# Mutating a minibinder against a bacterial DUF6378 protein

The surface this binder covers is made of helices and a connecting loop, with a mix of aromatic, aliphatic and charged side chains. It belongs to a bacterial DUF6378 domain-containing protein, and the sequence here may be just one domain of it.

Target sequence: MNATDIATKAAELIGGDRAEQHGDKHKTFARIAAYWTVYLQNRPNPEAPISAVDVGFMMADLKKARAQAGLFNIDDFVDHIGYIACAGEIATRETKR

Starting minibinder, 64 residues: MSKKEKRLIKYLKRLKNSLKESQETAEYYKKNGLDNPDNDGDDFTKAYIILLKIMIKRAERKLQ

In silico complex, binder last:
């Protein structure tokens, strides 16, 4: 199953009856799953364990997905920047050893 | 069993362990009233469980 198929399945799991019952939350989770699927597939080894740098990028994707949900909240943007800064800091420490 | 199949089985086992741990974390948040929008960990955990289930199904199909 390619990344597009995975993103489609995530949307189906989230968007069906749950979208009717829960609205924006299900769309947000589907958006997160799509971002994470593409991110993980584009790593040099897509099957490698999740690293601390990966978590930083994935948390930033989560904040991006929440920012897109329609209710404006500046904290989503601030948190996105913060998680990217964390990922960069961790990556810098691992490189300098 | 091929080296590729052995690697995929090990990968699948790792995914299932991660799913179990994530489900336990989500249950902890629910039982303790931490399953709310202010807890980024709860949102991460719920989204990650969905992704892990998809990855597990994909890995299982590759072993057929």
């Amino acid at each position: 199953m390619n990344a597009t198929d995975i993103a489609t399945k995530a949307a189906e799991l989230i968007g069906g009856d749950r979208a009717e019952q829960h609205g924006d939350k299900h769309k947000t989770f589907a958006r997160i799953a799509a971002y994470w699927t593409v991110y993980l597939q584009n790593r040099p080894n897509p099957e490698a364990p999740i690293s601390a740098v990966d978590v930083g990028f994935m948390m930033a994707d989560l904040k991006k997905a929440r920012a897109q949900a329609g209710l404006f909240n500046i904290d989503d943007f601030v948190d996105h920047i913060g998680y990217i800064a964390c990922a960069g800091e961790i990556a810098t420490r691992e490189t300098k050893r | 069993m091929s080296k590729k199949e052995k690697r995929l089985i090990k990968y699948l086992k790792r995914l299932k362990n991660s799913l179990k741990e994530s489900q336990e974390t989500a249950e902890y948040y629910k039982k303790n009233g931490l399953d709310n929008p202010d807890n980024d960990g709860d949102d991460f955990t719920k989204a990650y469980i969905i992704l892990l289930k998809i990855m597990i199904k994909r890995a299982e199909r590759k072993l057929q």

All structures and binding effects below are computed, and none has been measured. Each mutant is made from the best design so far, the incumbent, and compared with it. Mutations are always in the binder.

## L51T

L51 sits in the binder's second helix, and its contacts are unknown because the starting design cannot be placed reliably on the target. What does a smaller, more polar threonine do?

Predicted affinity rises sharply, and L51T becomes the incumbent. The binder now has a defined position, with T51 resting against the target's W36. Threonine may fit beside that large ring where the longer leucine could not.

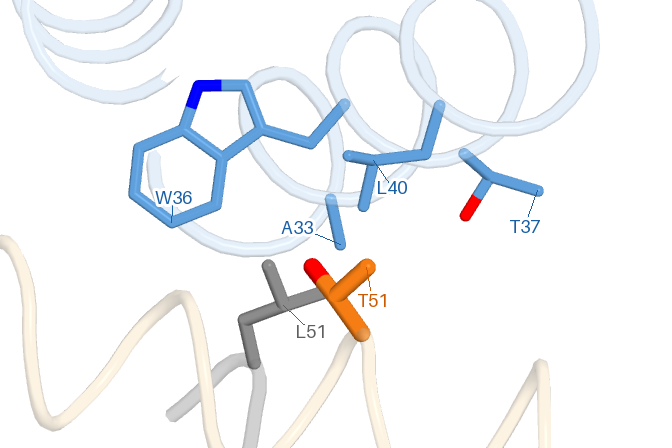
L51T with target residues A33, W36, T37 and L40, showing the old side chain in gray, the new one in orange and the target's residues in blue. Throughout, dashed lines are the polar contacts of just the one model drawn; some don't hold up in repeat predictions, and the text doesn't count them.

## R14N

R14, in the first helix, hydrogen-bonds to the backbone of the target's E47 and lies against P49 in the same loop. How does a shorter asparagine fare?

The prediction is essentially unchanged, and the incumbent stays. N14 makes no lasting contact with the target, which suggests that the arginine's contacts contribute little.

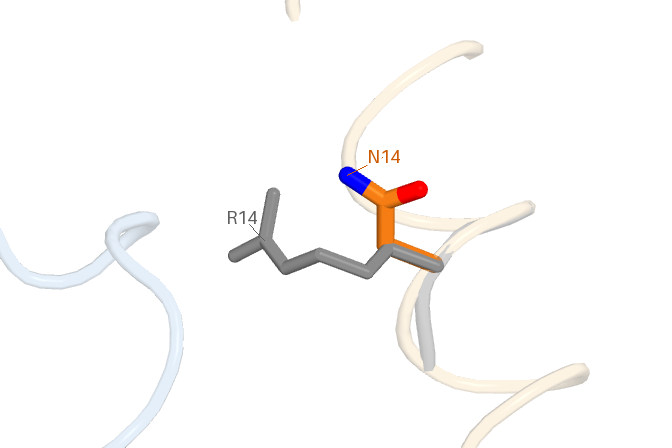
R14N, with the old binder overlaid on the new pose and no target residue near enough to draw.

## R7D

Also in the first helix, R7 lies along the target's E47 and forms a salt bridge with it. What follows from reversing its charge?

The modelled interaction gets weaker, so R7 stays. D7 only grazes E47, and the lost salt bridge is the likely cost.

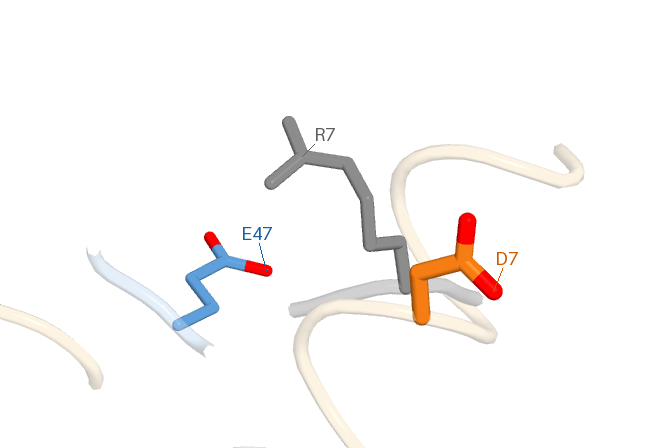
R7D beside the target's E47.

## R7I

R7 offers the target's E47 both a positive charge and a hydrocarbon stem. What happens with isoleucine, whose side chain is all hydrocarbon?

This mutant comes out behind in the prediction and is dropped. I7 hardly reaches E47. Since neutral and acidic replacements both lose ground, the missing arginine contact is a better explanation than repulsion alone.

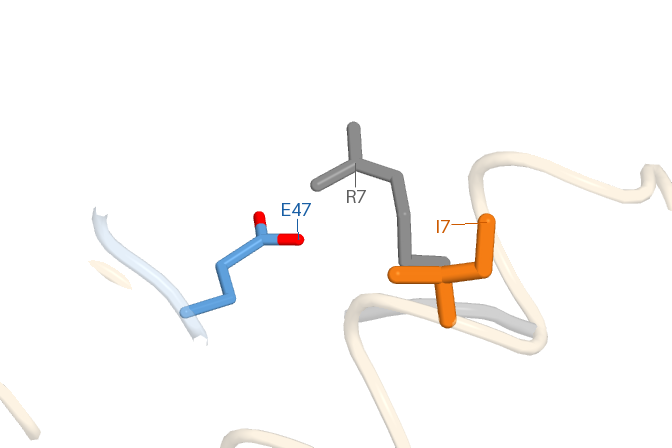
R7I beside the target's E47.

## M55W

M55, in the second helix, leans on the target's L40. What does a bulky tryptophan do in its place?

Predicted affinity falls steeply, and the incumbent keeps M55. The mutant has no reliable placement on the target, perhaps because the rigid double ring needs more room than this spot offers.

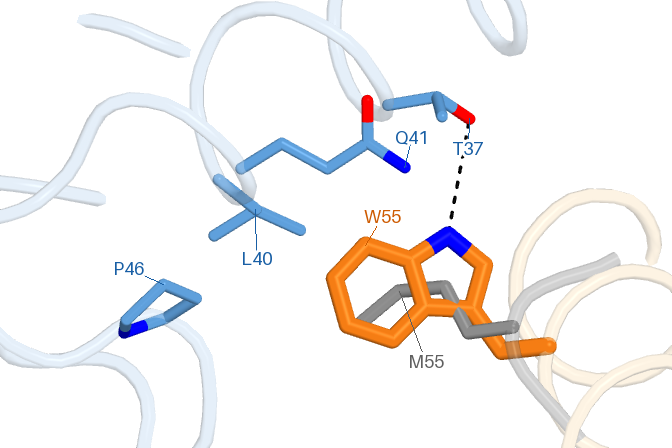
M55W with target residues T37, L40, Q41 and P46.

## F44E/A47L

In the second helix, F44 nestles among the target's W36, M58 and M59, while A47 meets the target's I32 and W36. What if the first becomes acidic and the second grows?

The pair is strongly disfavored by the calculation and is discarded. No dependable binding mode remains. A charge among nonpolar side chains could be responsible, as could crowding at position 47, and this mutant cannot separate the two.

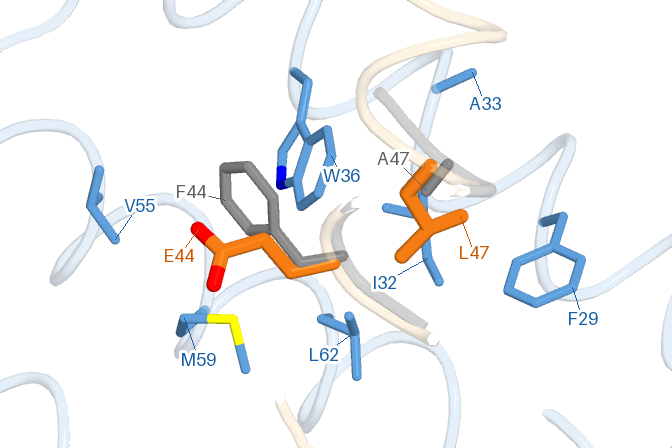
F44E/A47L overlaid on the earlier design's pose, with target residues F29, I32, A33, W36, V55, M59 and L62.

## R58L

Toward the end of the second helix, R58 hydrogen-bonds to the target's Q41. How does a nonpolar leucine compare?

The predicted effect is neutral, so the incumbent stands. L58 gives up the hydrogen bond and just brushes the target's T37, suggesting that the interface depends little on that bond.

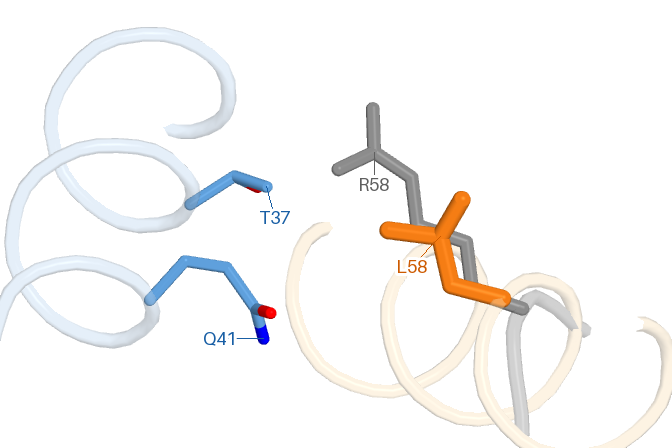
R58L with target residues T37 and Q41.

## F44L/I50S

F44 contacts the target's W36, M58 and M59, and I50, further along the same helix, covers the target's F29 and A33. What comes of making both smaller?

The modelled interaction gets much weaker, and neither mutation is kept. The binder no longer settles into a clear position. Both changes remove nonpolar surface, a plausible cause, though their separate shares are unknown.

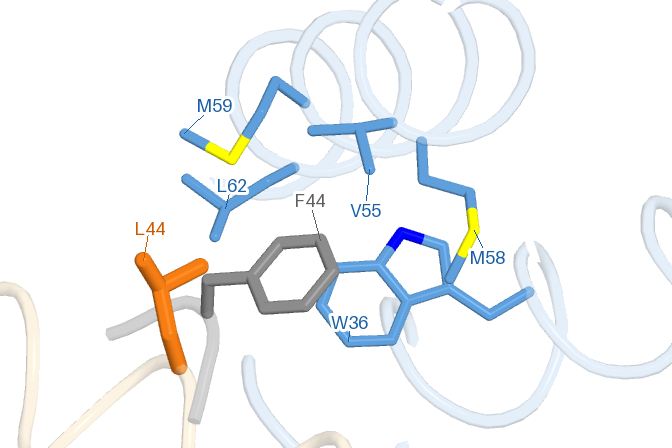
F44L with target residues W36, V55, M58, M59 and L62.

## F44D

Here F44 changes alone. What happens when aspartate replaces the ring that lies against the target's W36, M58 and M59?

The predicted effect is strongly negative, so F44 remains. The calculation finds no convincing complex. Every replacement tried here removes the ring and ends the same way, consistent with a site that suits a large hydrophobic group.

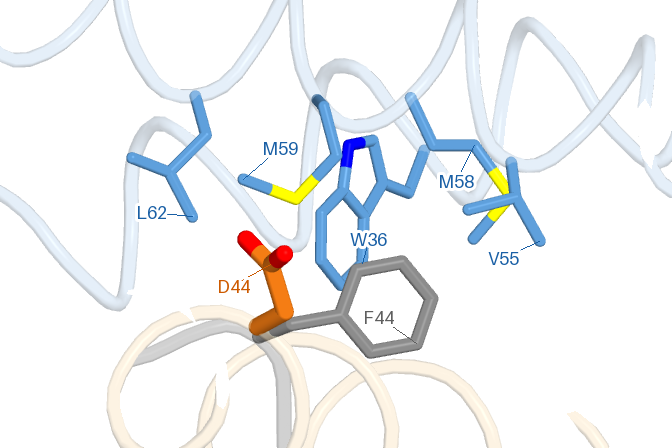
F44D overlaid on the earlier design's pose, with target residues W36, V55, M58, M59 and L62.

## A47M

The methyl group of A47 sits against the target's I32 and W36. What does a longer, flexible methionine do there?

The mutant comes out far behind in the prediction, and alanine stays. With M47, the binder's placement becomes uncertain. The helix probably passes too close to the target for a long side chain, which would also fit the earlier mutant containing A47L.

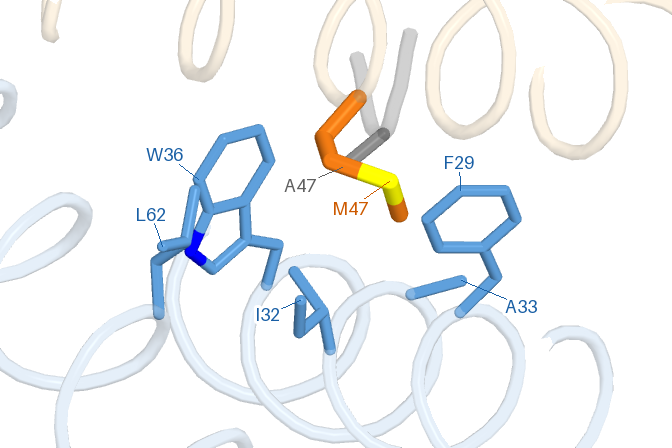
A47M with target residues F29, I32, A33, W36 and L62.

## D40F

D40 lies near the start of the second helix. On the target, it touches M59, forms a salt bridge with K63 and hydrogen-bonds to Y83. How does phenylalanine fare here?

Predicted affinity falls a long way, and D40 is retained. The mutant yields no trustworthy pose. The likely reason is that a phenyl ring can supply neither the charge pairing nor the hydrogen bond.

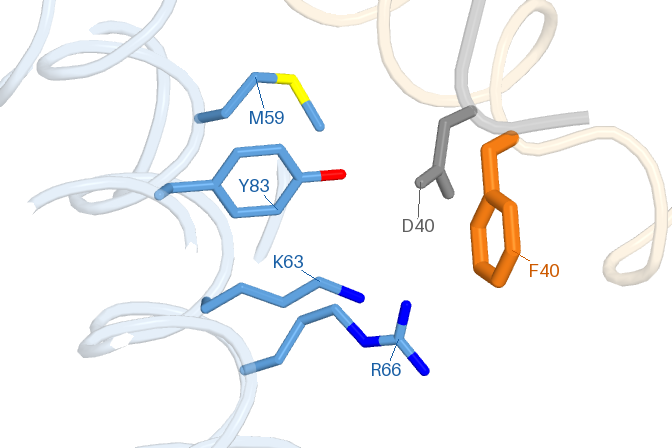
D40F with target residues M59, K63, R66 and Y83.

## D43A/K46M

D43 and K46, in the second helix, both contact the target's F29. D43 also forms a salt bridge with the target's R66, while K46 sits near the target's K25, another positive charge. What if both binder residues become nonpolar?

The calculation favors the pair, which joins L51T in the new incumbent. M46 keeps the F29 contact, and A43 lightly touches the target's F29, L62 and R66. The backbone of the binder's P37 gains a hydrogen bond to R66, while D40 loses its bond to the target's Y83.

Relief of the repulsion from K25 may help, as may a less polar setting for F29. Neither mutation is tested alone, so neither can take the credit.

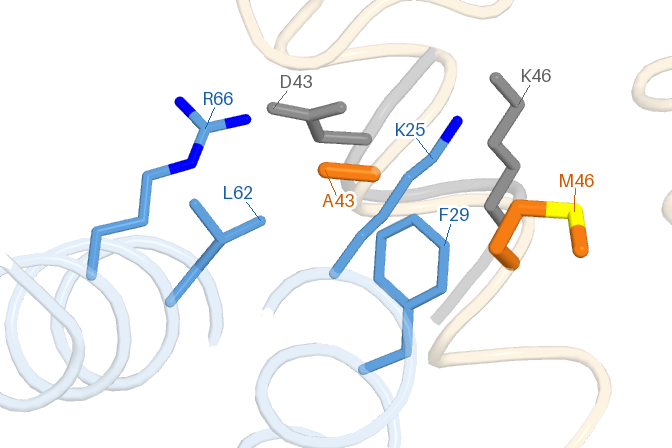
D43A/K46M with target residues K25, F29, L62 and R66.

## M55L

M55 still rests on the target's L40. What does leucine, similar in size but branched, make of this position?

The modelled interaction gets stronger, and M55L is carried forward. L55 lies against the target's Q41 instead. Together with M55W, this suggests that a compact side chain fits best, although the change of partner does not itself explain the gain.

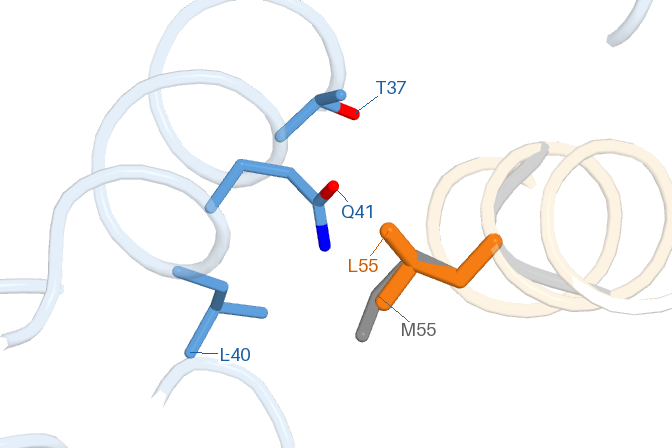
M55L, with the old binder overlaid on the new pose, beside target residues T37, L40 and Q41.

## I54L

Next door in the helix, I54 makes only glancing contact with the target's T37. What happens when it becomes its isomer, leucine?

The predicted effect is large and negative, so I54 stays. L54 touches T37 just as lightly, and the local contacts do not explain the result. Elsewhere, the binder's D40 now lies near the target's D79, a like-charge pairing that may contribute.

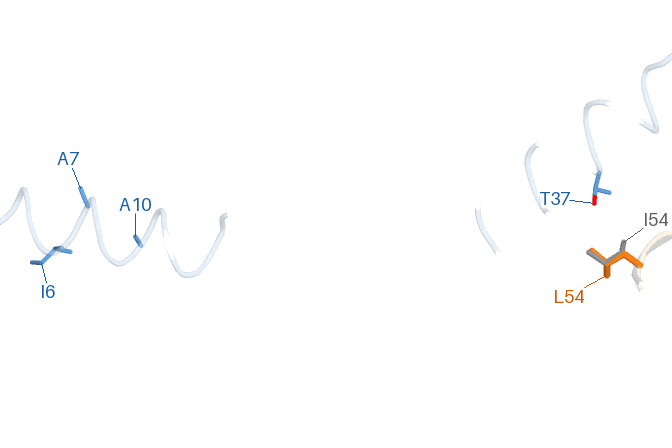
I54L with target residues I6, A7, A10 and T37.

## D42Y

D42, early in the second helix, skims the target's F29. How does tyrosine compare?

Predicted affinity rises, and D42Y enters the incumbent. Y42 settles against F29, and the backbone of the binder's D38 gains a hydrogen bond to the target's R66. An aromatic ring is probably a better neighbor for F29 than a carboxylate is.

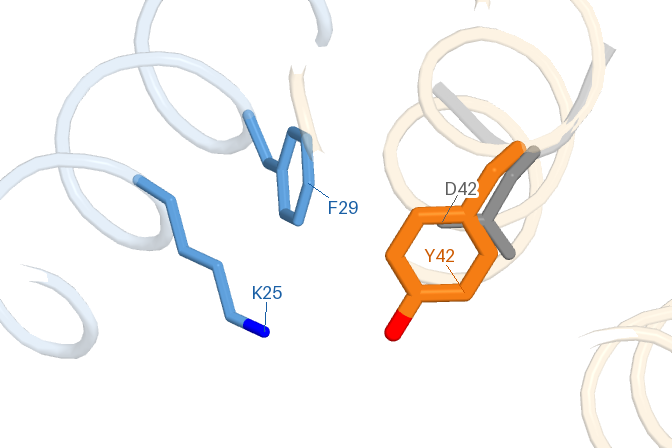
D42Y with target residues K25 and F29.

## A43W

In this incumbent, the neighboring A43 sits against the target's F29. What follows from enlarging it to tryptophan?

The mutant comes out about level in the prediction and is not adopted. W43 spreads across the target's K25, T28, F29, L62 and R66, and the binder's D40 regains its hydrogen bond to the target's Y83.

However, D40 also approaches the target's acidic D79. In the binder's loop, P37 loses contact with K25 and D38 loses its backbone bond to R66. The gains and losses appear to cancel.

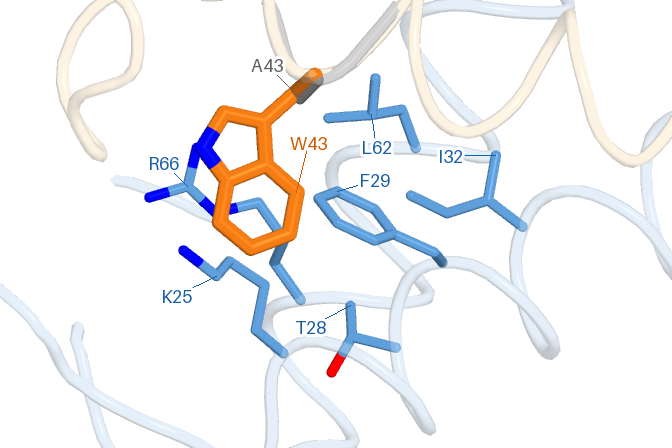
A43W, with the old binder overlaid on the new pose, among target residues K25, T28, F29, I32, L62 and R66.

## D40F on the updated incumbent

D40 now touches the target's M59 and forms salt bridges with its K63 and R66. What does phenylalanine do in these changed surroundings?

The calculation strongly disfavors it, and the incumbent is unchanged. The binder shifts, with F40 against the target's M59, L62 and K63, and F44 also reaching L62. Besides D40's salt bridges, the binder loses R7's pairing with the target's E47 and the backbone bonds from P37 and D38 to R66. Added nonpolar contact seems a poor substitute for this polar network.

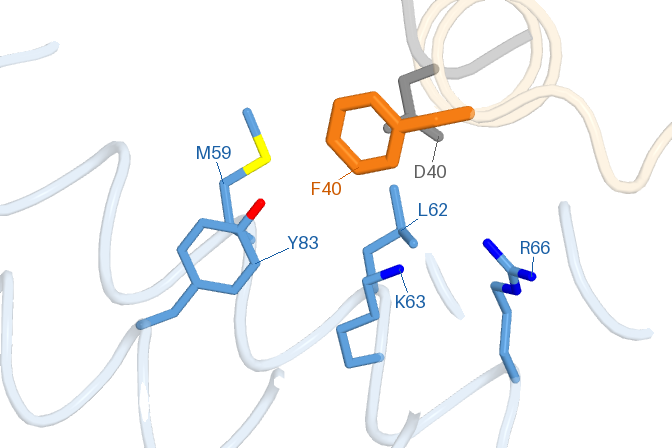
D40F with target residues M59, L62, K63, R66 and Y83.

## The resulting design: D42Y/D43A/K46M/L51T/M55L

The best design overall is the incumbent established by D42Y. It comes out far ahead of the start in the prediction, and its interface is modelled with confidence.

Final sequence: MSKKEKRLIKYLKRLKNSLKESQETAEYYKKNGLDNPDNDGYAFTMAYIITLKILIKRAERKLQ

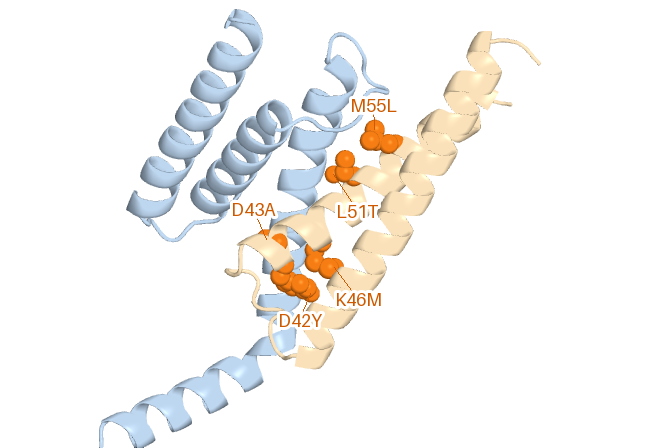
The whole final complex, with the target in pale blue, the binder in pale orange and the side chains that differ from the start as orange spheres.

## What this target wants from a binder

The predictions favor a helix fitted closely around the target's W36. On the binder, that means a large hydrophobic ring at F44, a tiny side chain at A47 and a small one at T51. The binder's Y48 also contacts W36, though no mutant tests it. Further along, the calculation prefers isoleucine to leucine at position 54, and leucine to methionine or tryptophan at 55.

Around the target's F29, the favored binder residues are uncharged and largely nonpolar: Y42, A43, M46 and I50. The evidence for the last two comes only from paired mutations. Charge is favored where the binder's D40 meets the target's K63 and R66, and where its R7 meets the target's E47. The binder's R14 and R58 appear more forgiving.

The predictions argue against removing the charge at binder positions 7 and 40, putting an acid at 44, or adding bulk at 47 and 55. Position 43 has room for a large side chain, but filling it with tryptophan brings no predicted gain.